Side-chain swaps in a nanobody designed against a cold shock protein

A phenylalanine flanked by acidic residues marked the site studied here, a patch of strands and loops on a cold shock protein from Rubellimicrobium.

Target sequence: MAQKVVCYVIESLDNGPAFAVRQDNDQQVYIPKAQAEELNLVEFDEVEAIIVANTIQPDKTPWFAIKTRRLAGAT

Starting nanobody: QVQLVESGGGLVQAGGSLRLSCAASGFTYDHYIMRWYRQAPGKEREWVAAINSVTGRTYYADSVKGRFTISRDNAKNTVYLQMNSLKPEDTAVYYCNVLILRRRRPGLTYWGQGTQVTVSA

Here is the predicted structure of the unmutated complex.
């Protein structure tokens, strides 16, 4: 089941994926290379992601981002 | 060593207000997120509110939005949770938490000991 969460980027690999942590718990989110590059994600970026369970390496990154956007500034 | 010390919990009637404090010490990182979580009896711990130390942005769980306000005293490295219009459903142990963001390294997470908030009907 997909859910929408706010995350903080903790690692963004050159020519690779990014990893983020969910704001609402300590679990990590895998952000595929294509999304990370399209958004030019860097460490400490605040993002909103649509996530599903990651069935490939769930121990490290239990969540997989199917869609990501960088958050605009809040007031 | 990182220390987070919560205070301000107690017993309050429904509709009342309470202000929690979290004094943070023992780290010098520039990029961190201060958060409040809560855990009611028989339930999983849930996130309540967050404030970004750099941007000042605040975020809230839907269940508390409009009633709770997180804020930070930059001078004292202290975070507050102002809880208004309290409901019995807000009864829980409230935990202060910090997520320290580091470049090219996993983040570090630390928890306080918790403070009990009890809201009577």
């Amino acid at each position: 089941m997909a859910q929408k969460v706010v995350c903080y980027v903790i690692e963004s690999l050159d020519n690779g994926p990014a990893f983020a942590v969910r704001q609402d718990n300590d679990q990590q989110v895998y952000i595929p290379k294509a999304q990370a590059e399209e958004l030019n994600l860097v460490e400490f970026d605040e993002v909103e992601a649509i996530i599903v369970a990651n069935t490939i390496q769930p121990d490290k990154t239990p969540w997989f981002a199917i869609k990501t956007r960088r958050l605009a500034g809040a007031t | 060593q990182v220390q987070l010390v919560e205070s301000g919990g107690g017993l309050v009637q429904a509709g009342g207000s309470l202000r929690l404090s979290c004094a943070a010490s023992g780290f010098t990182y520039d990029h961190y997120i201060m958060r409040w979580y809560r855990q009611a009896p028989g339930k999983e711990r849930e996130w309540v509110a967050a404030i970004n130390s750099v941007t000042g942005r605040t975020y809230y769980a839907d269940s508390v939005k409009g009633r709770f306000t997180i804020s930070r005293d930059n001078a004292k490295n202290t975070v507050y949770l102002q809880m208004n219009s309290l409901k019995p459903e807000d009864t829980a142990v409230y935990y202060c938490n910090v997520l320290i963001l580091r470049r090219r390294r996993p983040g570090l997470t630390y928890w306080g000991q918790g403070t009990q908030v009890t809201v009577s009907a």

Both the structures and the changes in binding were computed, not measured. Residues are numbered sequentially along each chain, without an antibody scheme.

At the start, the target's Phe44 lay against the nanobody's His31, Leu101 and Arg103. The target's Gln23 and Asp24 met framework residues Tyr37 and Trp47, while its acidic Asp26 and Glu46 faced the binding loops CDR1 and CDR2, respectively. Each mutant was made from, and compared with, the best design so far, called the template.

The first mutant changed arginine 35 to glutamate in CDR1, and the modelled interaction became much weaker. Arg35 had formed a salt bridge with the target's Asp26 and a hydrogen bond to the backbone of its Gln23. The mutant could not be placed reliably, but glutamate cannot donate that bond and would probably repel the aspartate.

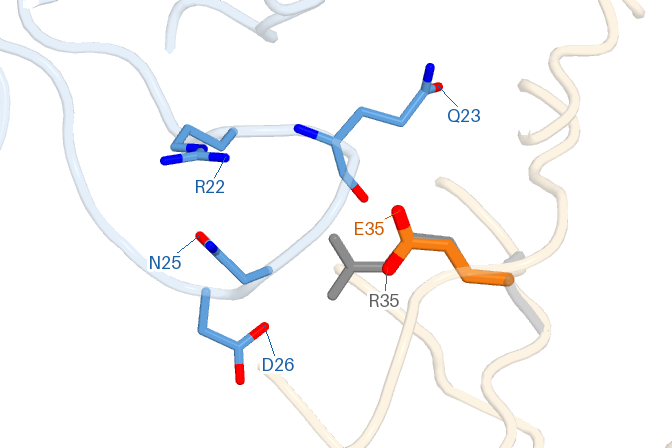
Arginine 35 (gray) to glutamate (orange), overlaid on the template's pose, with target residues Arg22, Gln23, Asn25 and Asp26 in blue. Each close-up shows one of several predicted models, with close polar atoms joined by dashes; a bond that most other predictions lack is treated as absent in the text.

Swapping arginine 35 to tryptophan was predicted to impair binding severely. No dependable binding arrangement emerged. Tryptophan is large and can donate a hydrogen bond, but its rigid, uncharged ring presumably could not serve the target's Gln23 and Asp26 as arginine had.

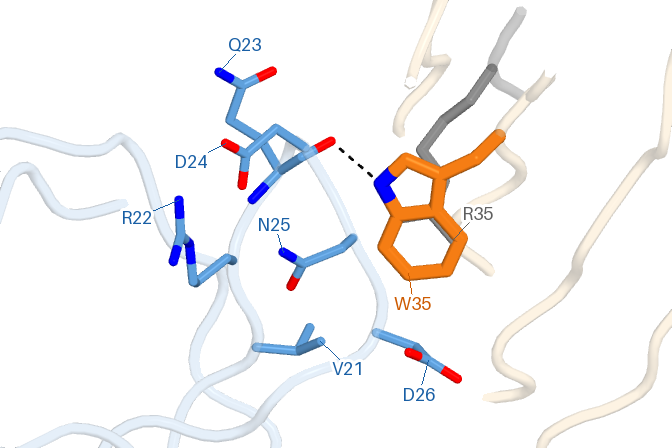
Arginine 35 to tryptophan, beside the target segment from Val21 to Asp26.

In CDR3, changing arginine 104 to glutamine was predicted to be neutral. The arginine had only grazed the target's Ile10, Asp14 and Glu43. Glutamine rested against the target's Glu11 and made a backbone-to-backbone hydrogen bond with its Ile10, while nanobody Thr109 gained a bond to target Asp26. These additions brought no evident advantage, and Arg104 stayed.

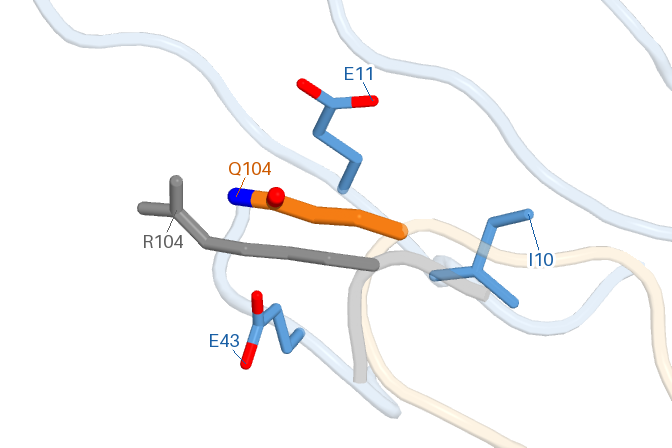
Arginine 104 to glutamine, with the template overlaid on the new pose, near target Ile10, Glu11 and Glu43.

The swap of tyrosine 59 to phenylalanine in CDR2 left the modelled interaction about as strong as before. Tyrosine had touched the target's Val6, Gln23, Glu46 and Leu71 and hydrogen-bonded to that glutamate. Phenylalanine kept only the Val6 and Leu71 contacts, while nanobody Arg57 settled against target Glu46. The hydroxyl thus seemed dispensable, although the template kept its tyrosine.

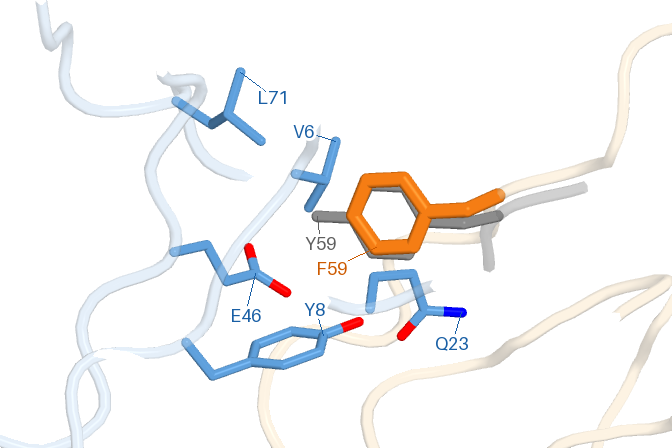
Tyrosine 59 to phenylalanine, among target Val6, Gln23, Glu46 and Leu71.

Changing arginine 35 to serine was expected to hurt binding. The mutant's position on the target was uncertain, but a short, neutral side chain would probably reach neither the Gln23 backbone nor the Asp26 carboxylate across the interface.

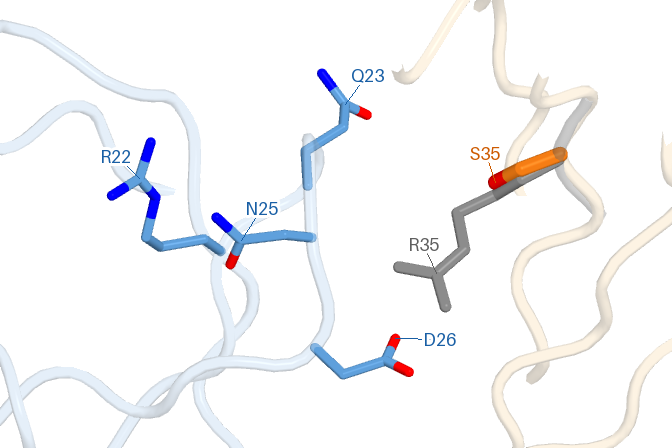
Arginine 35 to serine, overlaid on the template's pose, near target Gln23 and Asp26.

The next swap, tyrosine 59 to isoleucine, was predicted to be harmless but offered no gain. Of the ring's partners on the target, isoleucine retained only Val6. Nanobody Tyr37 lost its bond to the target's Gln23 backbone, while CDR2 residues Asn52, Thr55 and Arg57 gained contacts with target Glu46. A smaller hydrophobic residue apparently sufficed, perhaps because its neighbours compensated.

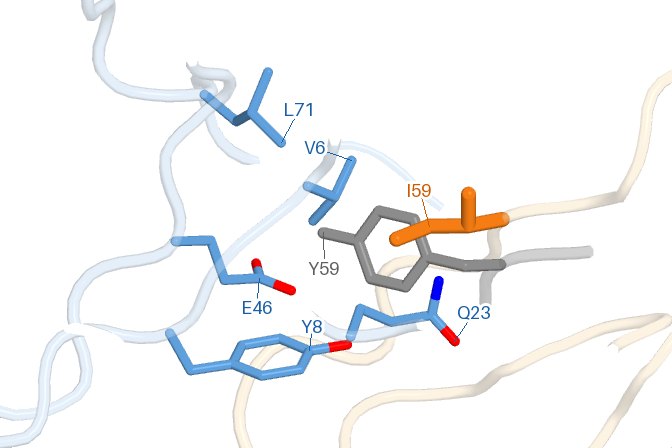
Tyrosine 59 to isoleucine, with target Val6, Gln23, Glu46 and Leu71.

Exchanging threonine 109 to serine in CDR3 was expected neither to help nor to hurt. Serine hydrogen-bonded to the target's Asp26, which threonine had merely brushed. A new hydrogen bond often yields little because both partners give up bonds to water, and that may have applied here. The template was unchanged.

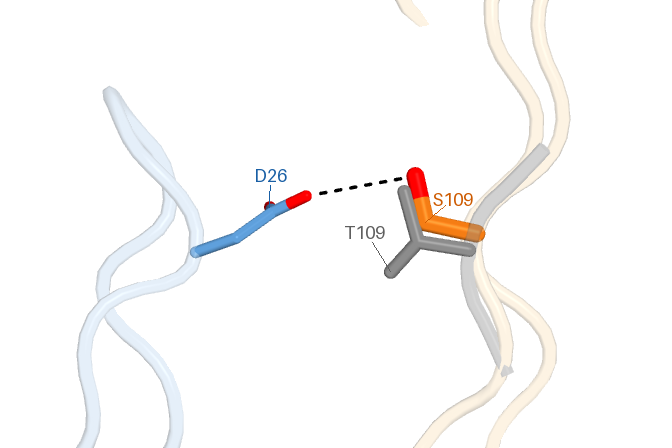
Threonine 109 to serine, opposite target Asp26.

With threonine 55 to serine in CDR2, the modelled interaction grew stronger. Threonine had scarcely reached the target's Glu46, whereas serine hydrogen-bonded to it, and nanobody Asn52 now packed against it as well. Removing the methyl group may have let the hydroxyl approach the carboxylate more comfortably. This mutant became the template.

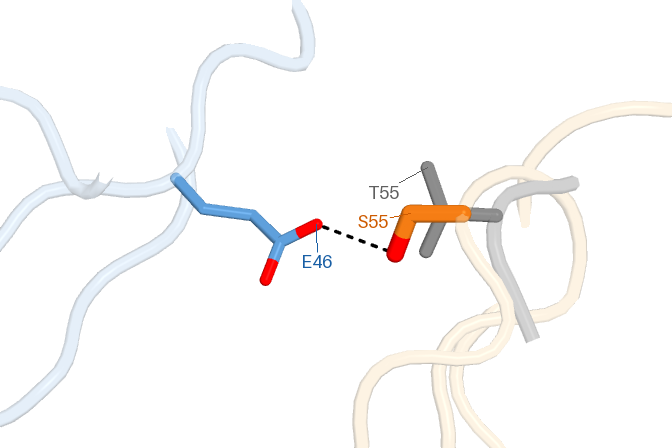
Threonine 55 to serine, beside target Glu46.

Changing glycine 107 to proline in CDR3 was predicted to improve binding. Glycine had made no consistent contact, but the proline ring lay on the target's Ile10. Nearby, nanobody Arg104 traded a backbone bond with target Ile10 and a salt bridge with target Glu43 for a backbone hydrogen bond to that glutamate, against which nanobody Arg103 stopped packing. The new hydrophobic contact and a stiffer loop plausibly outweighed the losses. Pro107 was carried forward.

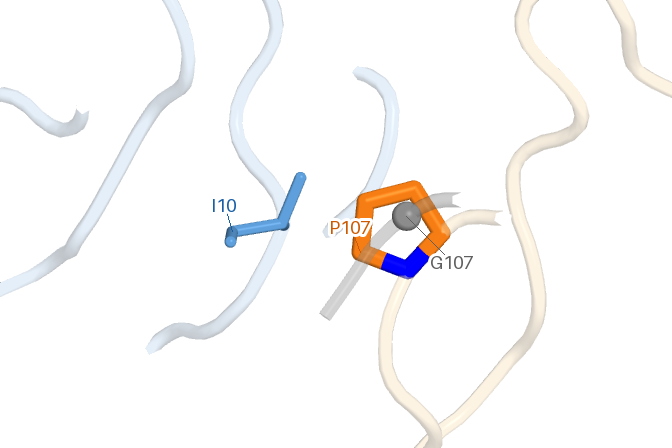
Glycine 107 to proline, next to target Ile10.

The swap of arginine 35 to proline was predicted to be highly deleterious. Both polar links vanished, leaving a faint touch on the target's Gln23. Nanobody Asn52 also lost its bond to target Glu46, nanobody Leu99 left target Tyr8, and other CDR3 contacts shifted. Proline lacks a backbone amide hydrogen and may have distorted its surroundings besides removing the charge.

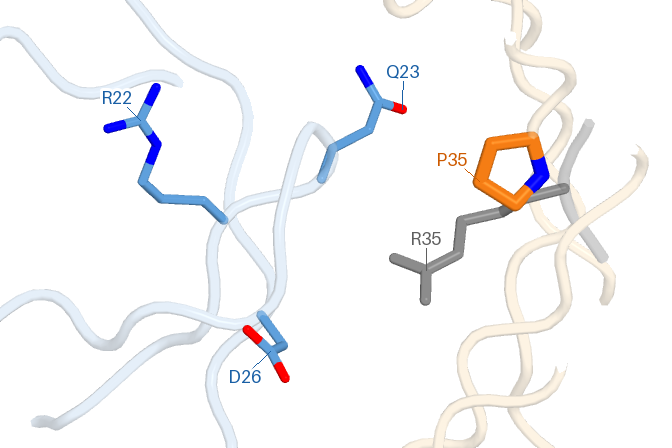
Arginine 35 to proline, with target Arg22, Gln23 and Asp26.

In CDR2, asparagine 52 to alanine was predicted to be beneficial. Asparagine had packed against the target's Glu46 and hydrogen-bonded to it, whereas alanine hardly met it. Nanobody Arg57 lost its salt bridge to the same glutamate, and nanobody Ala50 lost contact with target Gln23. These losses did not explain the gain, though crowding around the glutamate may have eased. Ala52 joined Ser55 and Pro107 in the template.

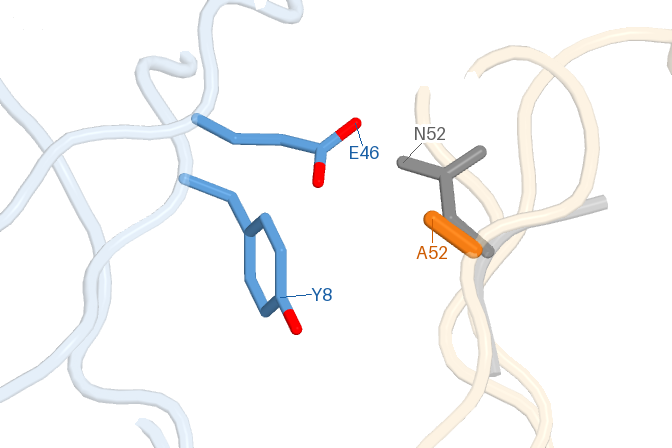
Asparagine 52 to alanine, near target Tyr8 and Glu46.

The modelled interaction weakened greatly on changing arginine 35 to phenylalanine. This mutant had no trustworthy docked structure. A nonpolar ring offers neither a charge for the target's Asp26 nor a donor for its Gln23 backbone, which was the likely difficulty.

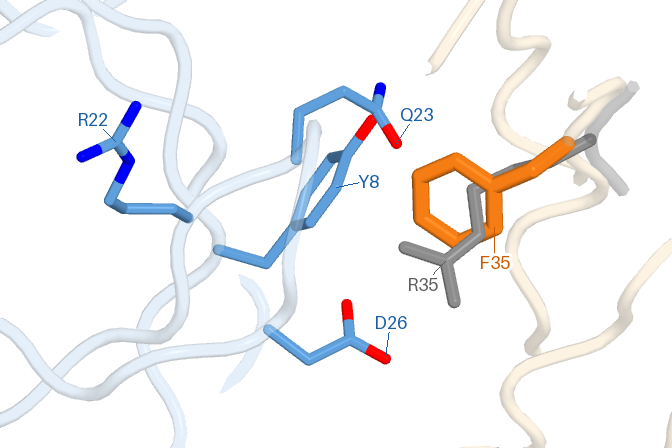
Arginine 35 to phenylalanine, overlaid on the template's pose, near target Tyr8, Gln23 and Asp26.

Swapping tyrosine 59 to arginine was predicted to be harmful. Arginine touched the target's Val6 and Gln23 but gave up its Leu71 and Glu46. Nanobody Tyr37 lost its bond to the target backbone, although nanobody Arg57 regained its salt bridge. Isoleucine had tolerated similar losses in an earlier template, so the cost may instead have come from placing a charge beside the target's hydrophobic Val6.

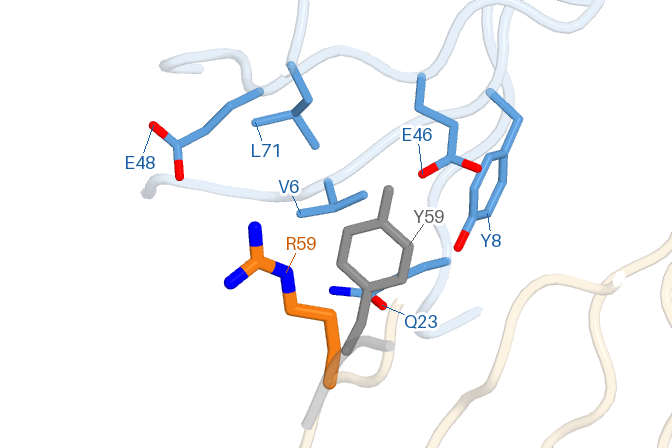
Tyrosine 59 to arginine, among target Val6, Gln23, Glu46 and Leu71.

The CDR3 swap of arginine 102 to tryptophan was expected to hurt binding badly. Arginine had made only glancing contact with the target's Glu43 and Phe44, and tryptophan merely skimmed the latter. So small a change in contacts did not account for the result. Lost long-range attraction to this acidic patch, or an altered loop shape, might have contributed.

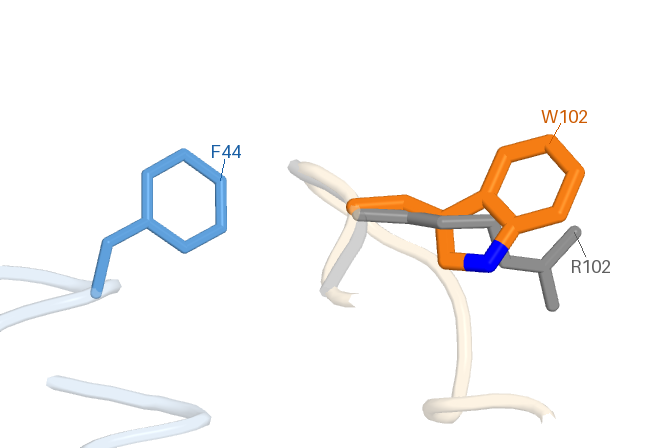
Arginine 102 to tryptophan, beside target Phe44.

Changing arginine 57 to histidine in CDR2 made the modelled interaction far weaker. Arginine had lain against the target's Leu71, whereas histidine met its Ala72, and nanobody Arg104 lost its backbone bond to target Glu43. Arg57 had no salt bridge in this template, so its value probably lay in its reach or its general attraction to an acidic surface.

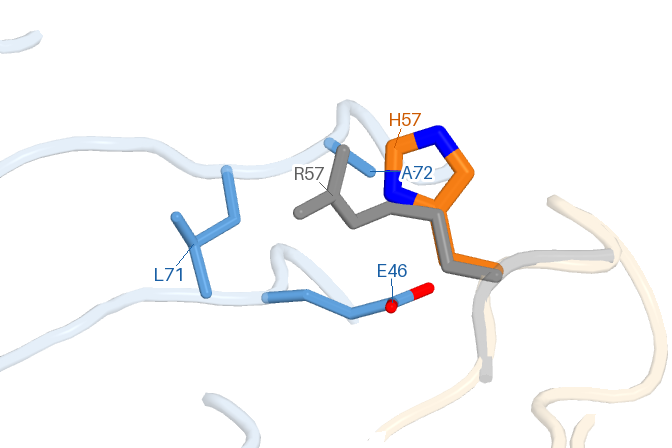
Arginine 57 to histidine, with target Glu46, Leu71 and Ala72.

Arginine 35 to histidine was predicted to be very harmful. Histidine only brushed the target's Gln23, Asp24 and Asn25, making neither the backbone hydrogen bond nor the salt bridge. It was presumably too short, and too seldom charged at neutral pH, to stand in for arginine.

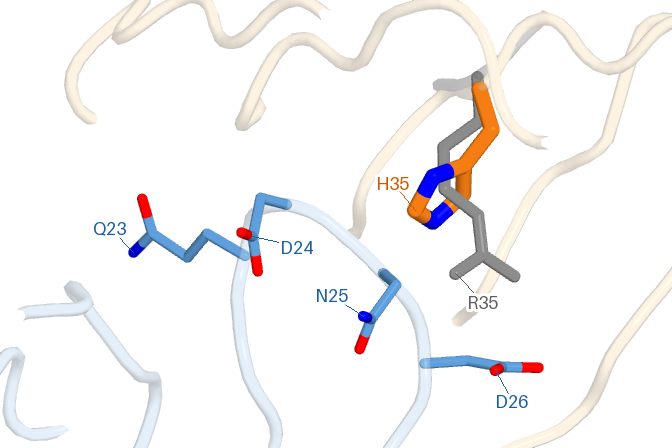
Arginine 35 to histidine, with the template overlaid on the new pose, beside target Gln23 through Asp26.

Returning serine 55 to threonine was predicted to impair binding. Threonine nevertheless kept the hydrogen bond to the target's Glu46 and added packing against that residue and target Ala72. The mere presence of the bond therefore could not explain serine's advantage. A branched side chain may simply have fitted less easily.

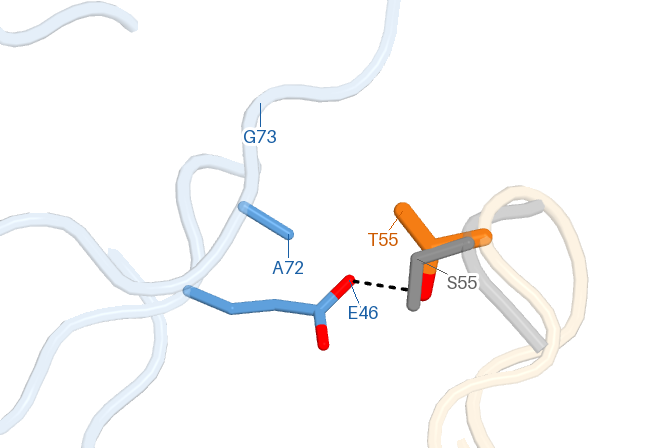
Serine 55 to threonine, near target Glu46, Ala72 and Gly73.

With valine 54 to threonine, also in CDR2, the modelled interaction became weaker. Valine had lightly touched the target's terminal Thr75, while threonine rested on its Ala74. The contacts offered no clear cause, but since the two side chains have similar shapes, the added polarity may have been unfavorable.

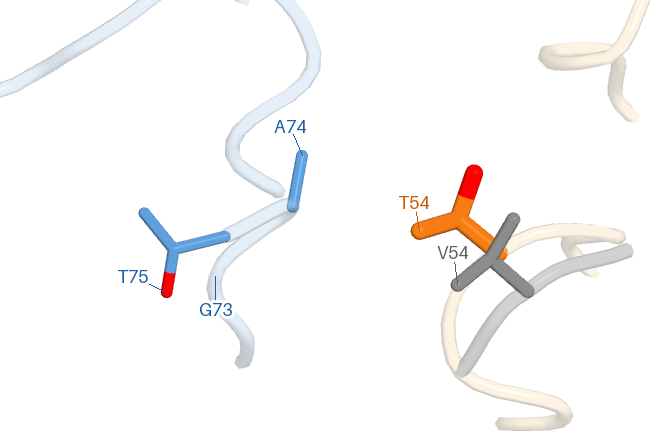
Valine 54 to threonine, with target Gly73, Ala74 and Thr75.

Changing serine 55 to leucine was predicted to be strongly deleterious. The hydrogen bond to the target's Glu46 disappeared, leaving marginal contacts with its Ala72 and Thr75. Together with the threonine mutant, this suggested a need for both small size and a hydroxyl.

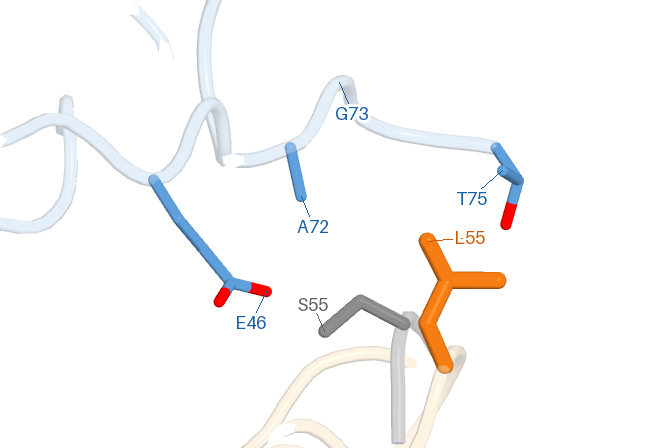
Serine 55 to leucine, among target Glu46, Ala72 and Thr75.

The best design thus carried three swaps: asparagine 52 to alanine, threonine 55 to serine and glycine 107 to proline. Its modelled interaction was much stronger than that of the starting nanobody, and its interface was predicted with confidence.

Final nanobody: QVQLVESGGGLVQAGGSLRLSCAASGFTYDHYIMRWYRQAPGKEREWVAAIASVSGRTYYADSVKGRFTISRDNAKNTVYLQMNSLKPEDTAVYYCNVLILRRRRPPLTYWGQGTQVTVSA

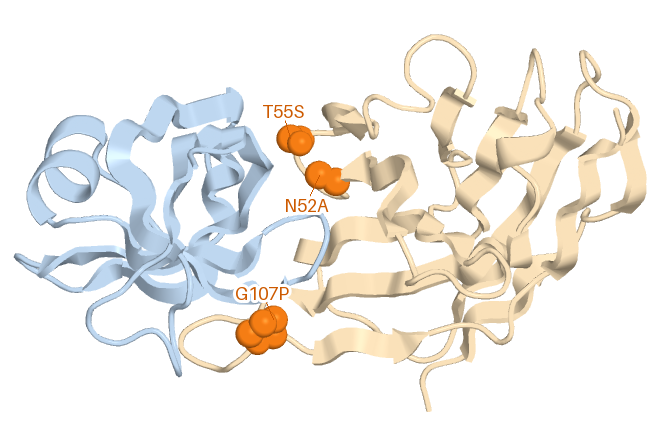
The final complex, with the target pale blue, the nanobody pale orange and the side chains that differ from the start as orange spheres.

Against this target, the predictions most consistently favored arginine at nanobody position 35, where one side chain engaged both the target's Asp26 and its Gln23 backbone. Around target Glu46, they favored a compact CDR2 with alanine at 52 and serine at 55, alongside Val54 and Arg57. Nanobody position 59 accepted an aromatic or aliphatic side chain against target Val6. Proline at 107 suited target Ile10, complementing contacts never tested by a swap: nanobody His31, Leu101 and Arg103 on target Phe44, nanobody Ile33 and Leu99 on target Tyr8, and framework Tyr37 and Trp47 on the target's Gln23 loop.

The predictions disfavored every replacement tried for the nanobody's arginines at 35, 57 and 102, as well as a positive charge at 59, a hydroxyl at 54, and branching or bulk at 55. Overall, they favored a binder that kept those long, basic side chains facing the acidic surface, covered the hydrophobic patches and used small residues beside the target's Glu46.